Nanobody variants against an HNH endonuclease

The target is an HNH endonuclease, or possibly a single domain of one. The nanobody is modelled on a site that combines a helical face, bearing both hydrophobic and charged side chains, with neighbouring loops, a short strand and part of another helix.

Target sequence: MKEDKAGKGAVRWADVIEITAVNLANKARATVASSNGQQVSRTVKNKDLRFAPADDFKKYIEALIKDQEGRCAITGIEMQHFGREDDPQLLCSLDRIDSDGHYEPGNLQIVCRFVNRWKSDTKDDEFRRLVALVRCAGDPG

Starting nanobody: QLQLVESGGGLVQAGGSMRLSCAASKNIYVYIMGWHRQAPGKQRELVAKIIVGGTDYADSVKGRFTISRDNTKNTVYLQMNSLKVEDTAVYYCAALLNFRSGPYWGQGTQVTVSS

Modelled complex:
Amino acid sequence: MKEDKAGKGAVRWADVIEITAVNLANKARATVASSNGQQVSRTVKNKDLRFAPADDFKKYIEALIKDQEGRCAITGIEMQHFGREDDPQLLCSLDRIDSDGHYEPGNLQIVCRFVNRWKSDTKDDEFRRLVALVRCAGDPG
Amino acid sequence: QLQLVESGGGLVQAGGSMRLSCAASKNIYVYIMGWHRQAPGKQRELVAKIIVGGTDYADSVKGRFTISRDNTKNTVYLQMNSLKVEDTAVYYCAALLNFRSGPYWGQGTQVTVSS
């Protein structure tokens, strides 16, 4: 109902956040499928999608973006959304807090795309420490 | 910030029932919501939790307590049946976004079970 009010036209267009959530859910599903289990010793446990029924994952991502007030969980930078971005590096990106864990409640945050790329497989607490150092260093000019 | 307010505690006879409520200041869908309790002289312990994917209970309360939530009211409930004297404790609502962040806690509500 809420999405229908934000949507437009015959295609049941939802608001910008829903479109972003669909894209992030699809990218996560592709990541899980491409990992195919041969990359991990516990094939069913290390990179699973732990949301059922299927619609819960998209709705969880929507709710997470809203809980974060549209800001990157690590940097606080206002994120941009698919189809409306002027800087692709600021697009929403889905991050597993523990990169060895699953796509599951408690292990997810939304960050800017560049933050996710910069973080890579660095542990979340170490990455946040590094971001804090950058902020305290000031602008070298 | 997320604020949590418990209500519904009080005095009840052993064998009785009581329902606790935890009202949150914003939508709780993404949070792992839980009830913890702390009896005099003991450490705080998890009683029940509810997430998008299900519920989990401490062994000591399974079959007697039920956690539920109403996302439209941003409220979590703990239905406590067949109460025992050992259930006497201060009950705290907790909300956890992820394990990195410490939980948000309510102020607690006293439950006293008399024989």

All structures and binding effects here are computed rather than measured, and they may be mistaken. Residues are numbered sequentially along each chain, without an antibody scheme.

At the start, the binder's CDR1 lies along the target helix at Lys59, Tyr60, Ala63, Leu64 and Asp67, with binder Lys26 forming a salt bridge to Asp67. CDR2 meets target Asp56 and Tyr60, while CDR3 reaches target Ile97, Gly106, Asp124 and Arg128. Each candidate is built on and compared with the reference, the best design so far.

The first candidate carries R100N in CDR3. Binder Arg100 forms a salt bridge with target Asp124 but also rests against the positively charged target Arg128. Predicted affinity holds level, and the change is not kept. Asn100 touches target Ile97, and losing an attraction together with a repulsion may roughly cancel out.

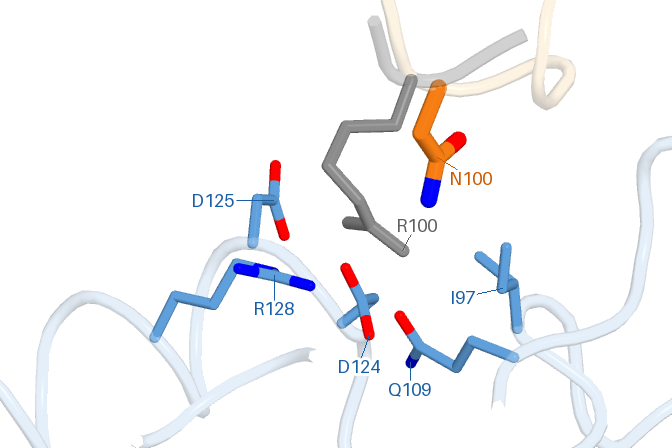
R100N, with the old side chain in gray, the new one in orange, and target residues including Ile97, Asp124 and Arg128 in blue. Each close-up shows one of several predicted models, with close polar atoms joined by dashes; the discussion ignores those that don't recur across predictions.

F99E and R100L come together, replacing binder Phe99, which grazes target Gly106 and Asn107, and the same Arg100. The result is a large predicted loss. No reliable pose emerges, so contacts offer no explanation. A glutamate near target Asp98 could be repelled, but neither change can be blamed alone.

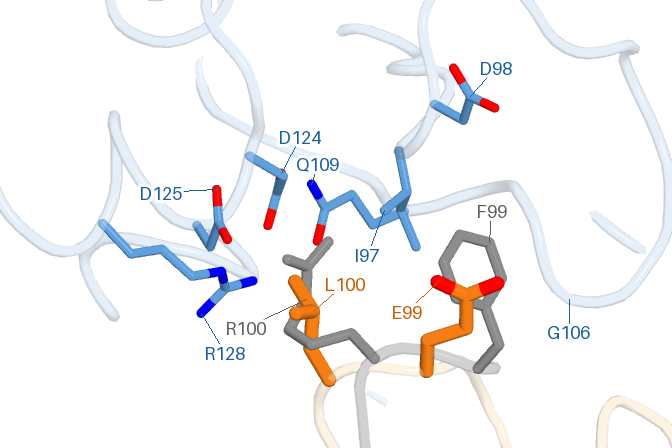
F99E and R100L laid onto the reference pose, near target Asp98, Gly106, Asp124 and Arg128.

F99R alters only the phenylalanine, with its faint contact to the target loop. This candidate is predicted to bind better and becomes the reference. Arg99 forms a salt bridge with target Asp98, suggesting that a long, positive side chain suits this polar spot better than an aromatic ring.

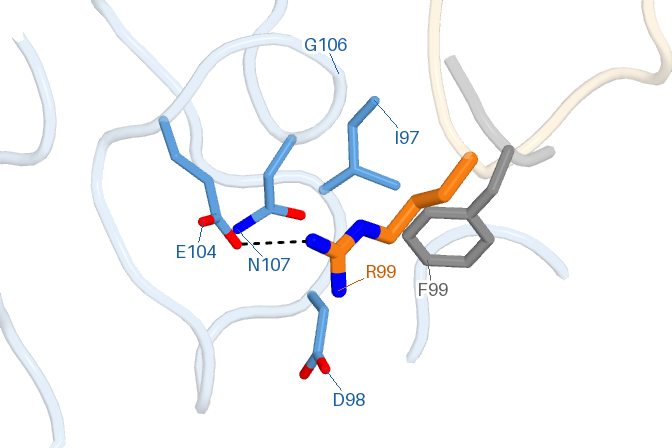
F99R beside target Ile97, Asp98, Gly106 and Asn107.

In CDR1, Y31R replaces a tyrosine that leans on target Asp67 and hydrogen-bonds to it. Affinity is expected to stay about the same, so Tyr31 remains. Arg31 forms a salt bridge with that aspartate while binder Lys26 loses its own, and binder Arg99 gains contact with target Ile97. One ion pair probably just substitutes for another.

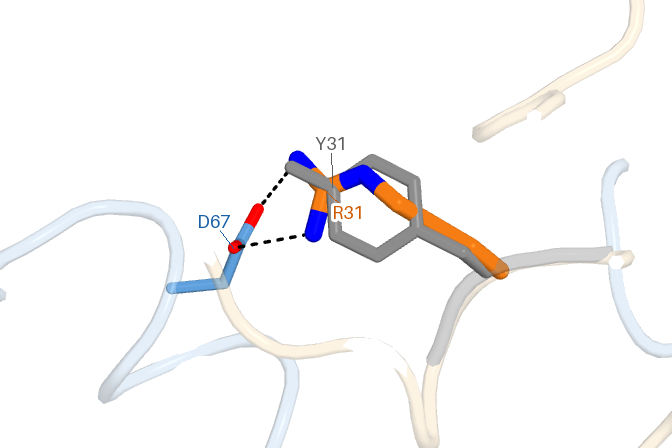
Y31R beside target Asp67.

L97W enlarges a CDR3 leucine that only brushes target Leu64, Asp67 and Gly106. Predicted affinity falls sharply, and the binder has no dependable placement. The leucine may occupy a gap between the target's helix and loop that is too narrow for an indole ring.

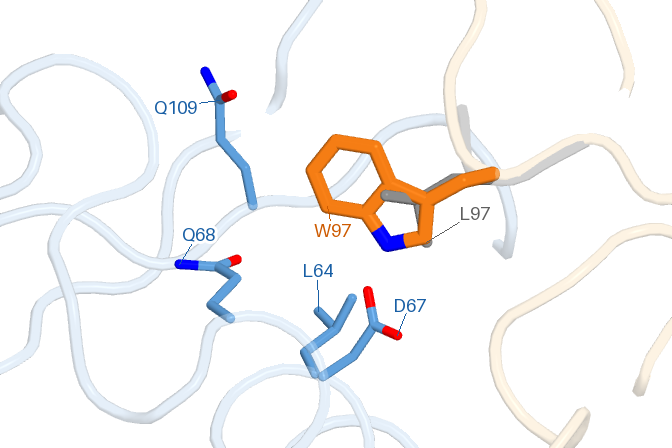
L97W with target Leu64, Asp67, Gln68 and Gln109.

Y31A removes the ring and hydroxyl that engage target Asp67. The candidate underperforms in silico by a wide margin. Ala31 makes no lasting contact, binder Lys26 and Val30 lose their interactions with Asp67, and binder Tyr29 leaves target Tyr60, although binder Ile51 gains contact with target Pro105. Since arginine is tolerated here, CDR1 seems to need a side chain long and polar enough to reach the aspartate.

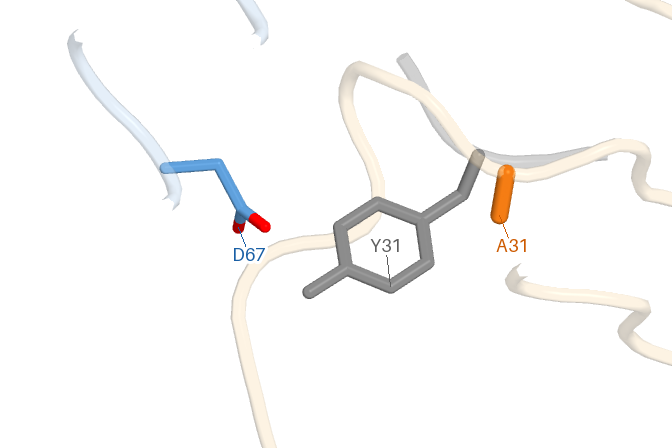
Y31A beside target Asp67.

N98H puts a ring in place of the CDR3 asparagine that sits against target Ile97 and Gly106. It is expected to reduce affinity and is dropped. His98 keeps the isoleucine contact but loses the glycine, perhaps because it is too bulky to lie close to the loop.

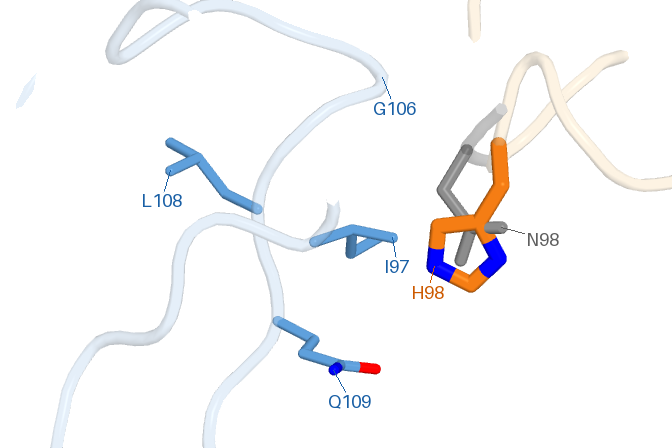
N98H with target Ile97, Gly106, Leu108 and Gln109.

Y29N replaces the CDR1 tyrosine lying across target Lys59, Tyr60 and Ala63. Predicted binding is essentially unchanged, and the reference stands. The pose shifts, with Asn29 hydrogen-bonding to target Asp56 and the backbone of target Ala52. Binder Val30 trades target Ala63 and Leu64 for Asp56, binder Leu97 engages target Tyr60, and binder Lys26 loses its salt bridge. These gains and losses appear to balance.

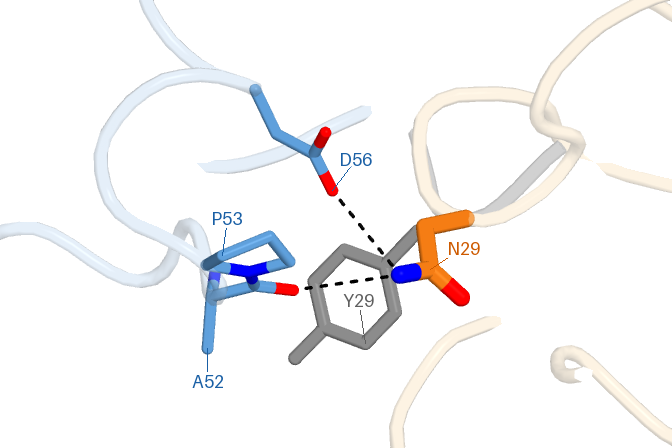
Y29N near target Ala52, Pro53 and Asp56, with the old binder laid onto the new pose.

The next candidate applies R100N with binder Arg99 in place. Here Arg100 touches target Ile97, pairs with Asp124 and still lies against Arg128. Predicted affinity rises, making this the reference. Asn100 hydrogen-bonds to target Asp124 and contacts Arg128 without charge repulsion. Binder Leu97 meets target Leu64, while binder Arg99 gives up its salt bridge and settles on target Ile97. The same change was neutral beside Phe99, so its value depends on its neighbour, possibly because shedding a positive charge helps more when another sits next to it.

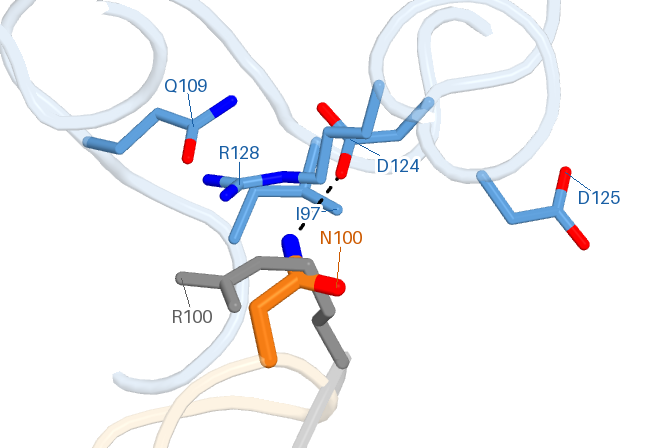
R100N with target Ile97, Asp124 and Arg128.

V52L lengthens a CDR2 valine that now only skims target Asp56, Tyr60 and Pro105. There is no clear predicted gain or loss, and valine stays. Leu52 rests on target Phe51 and Pro105, but this extra hydrophobic contact apparently adds little.

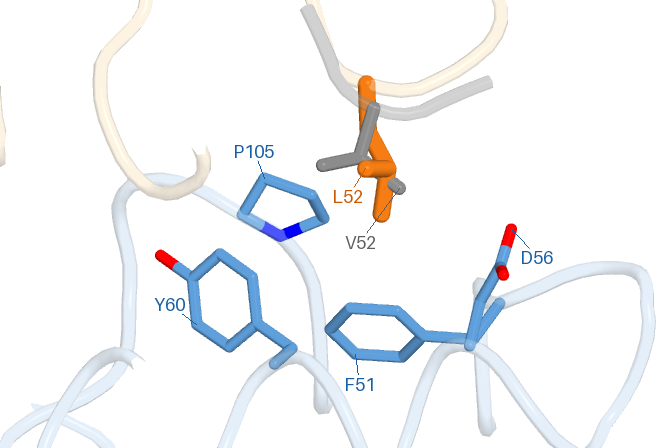
V52L among target Phe51, Asp56, Tyr60 and Pro105.

Y29V and I51M are made together. Binder Tyr29 covers target Lys59, Tyr60 and Ala63, whereas binder Ile51 has no consistent partner. The pair roughly matches the reference in silico and is not carried forward. Val29 retains only target Ala63, Met51 reaches target Pro105, binder Val52 meets target Phe51, and binder Leu97 leaves target Leu64. The changes may offset each other, or each may matter little.

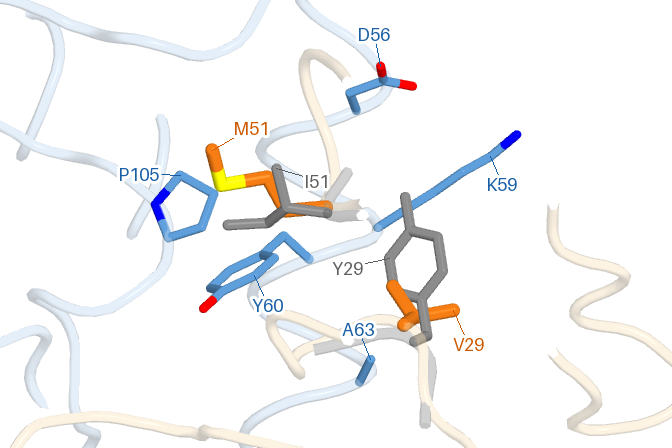
Y29V and I51M with target Lys59, Tyr60, Ala63 and Pro105.

I32E and I51W replace two binder isoleucines: Ile32 in CDR1, which grazes target Gly106, and the unengaged Ile51 in CDR2. Together they are expected to enhance affinity, and both enter the reference. Trp51 and binder Val52 lie against target Pro105, Glu32 has no stable target contact, and binder Leu97 loses target Leu64. Aromatic rings often pack well on proline, which makes the tryptophan a plausible contributor, but neither change is tested alone.

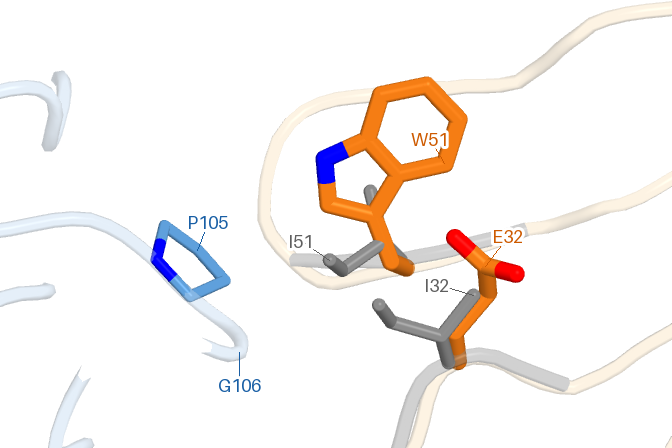
I32E and I51W near target Pro105 and Gly106.

N98Q adds a methylene to the binder asparagine resting on target Ile97 and Gly106. The candidate is predicted to bind worse. Gln98 keeps Ile97 and hydrogen-bonds to the backbone of target Leu108, but leaves Gly106. Binder Arg99 gains a backbone hydrogen bond to that glycine and touches target Asn107, while binder Asn100 slips off target Arg128. As with histidine, a larger side chain seems to spoil the close fit, despite the added hydrogen bonds.

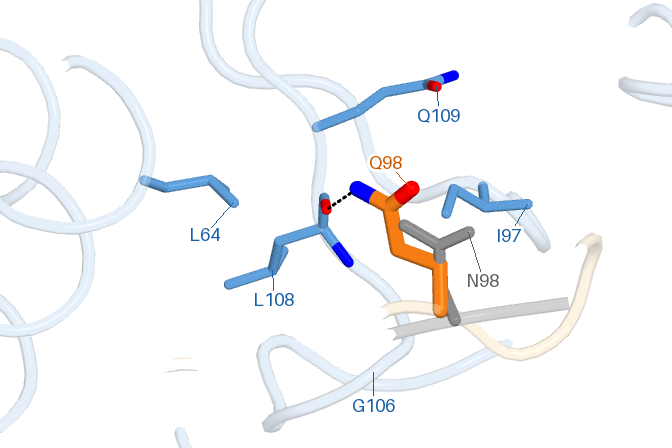
N98Q with target Ile97, Gly106 and Leu108.

V30F enlarges the CDR1 valine nestled among target Tyr60, Ala63, Leu64 and Asp67. A large predicted loss follows. Phe30 lies instead on target Asp56, Lys59 and Tyr60. Binder Tyr29 leaves the latter two and hydrogen-bonds to Asp56, binder Leu97 engages target Tyr60, and binder Lys26 loses its salt bridge. The ring probably cannot fit the valine's niche and displaces its neighbour.

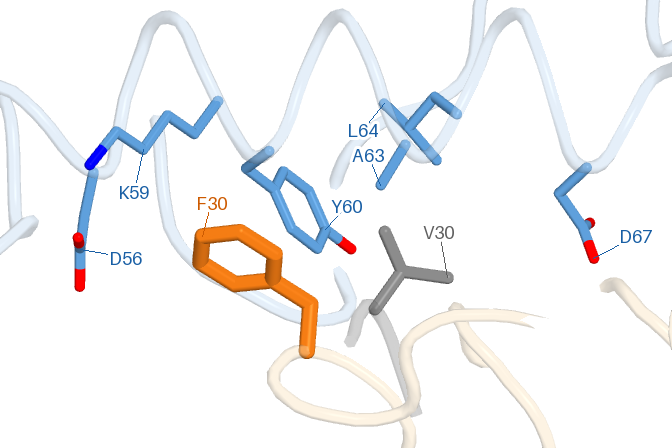
V30F along target Asp56, Lys59, Tyr60, Ala63, Leu64 and Asp67.

Y29R puts a positive charge where the binder's tyrosine spans target Lys59, Tyr60 and Ala63. Predicted affinity falls, so tyrosine stays. Arg29 touches target Pro53 and forms a salt bridge with target Asp56 in a shifted pose, which costs binder Lys26 its salt bridge and takes binder Val30 off target Ala63 and Leu64. The neutral Y29N causes much the same rearrangement, so the contacts do not explain the difference.

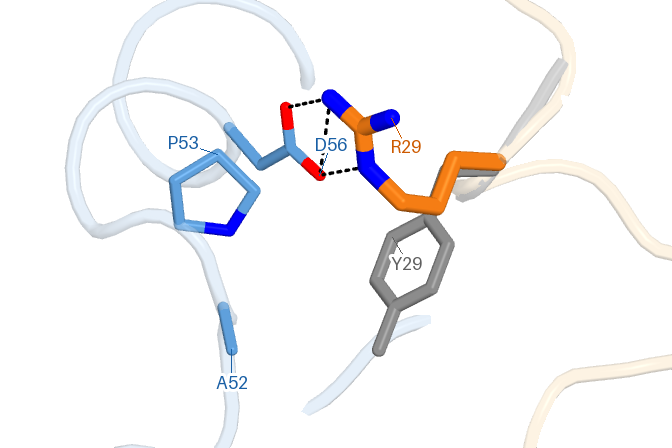
Y29R near target Ala52, Pro53 and Asp56, with the old binder laid onto the new pose.

The best design overall carries I32E, I51W, F99R and R100N. It is predicted to bind far better than the start, and its interface is modelled with confidence.

Final sequence: QLQLVESGGGLVQAGGSMRLSCAASKNIYVYEMGWHRQAPGKQRELVAKIWVGGTDYADSVKGRFTISRDNTKNTVYLQMNSLKVEDTAVYYCAALLNRNSGPYWGQGTQVTVSS

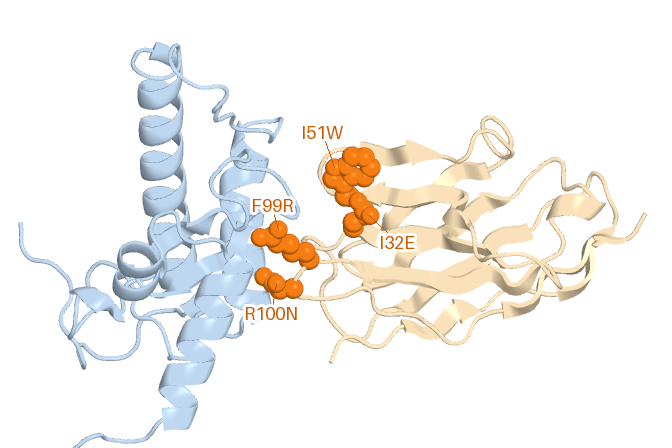
The final complex, with the target in pale blue, the binder in pale orange and the side chains that differ from the start as orange spheres.

Along the target helix, the predictions favor a compact hydrophobic residue at binder position 30 and a long polar one at 31 that reaches target Asp67. Binder position 29 is more permissive, as is 52 in CDR2, and the salt bridge from binder Lys26 can be traded for other contacts. Near target Pro105 and Gly106, they favor binder Trp51 and Glu32 as a pair. In CDR3 they favor leucine at 97, a small amide at 98, and arginine at 99 combined with neutral, hydrogen-bonding asparagine at 100, facing target Asp124 and Arg128. They weigh against bulky aromatics at binder positions 30 and 97, alanine at 31, larger residues at 98, arginine at 29, and the combination of Glu99 with Leu100.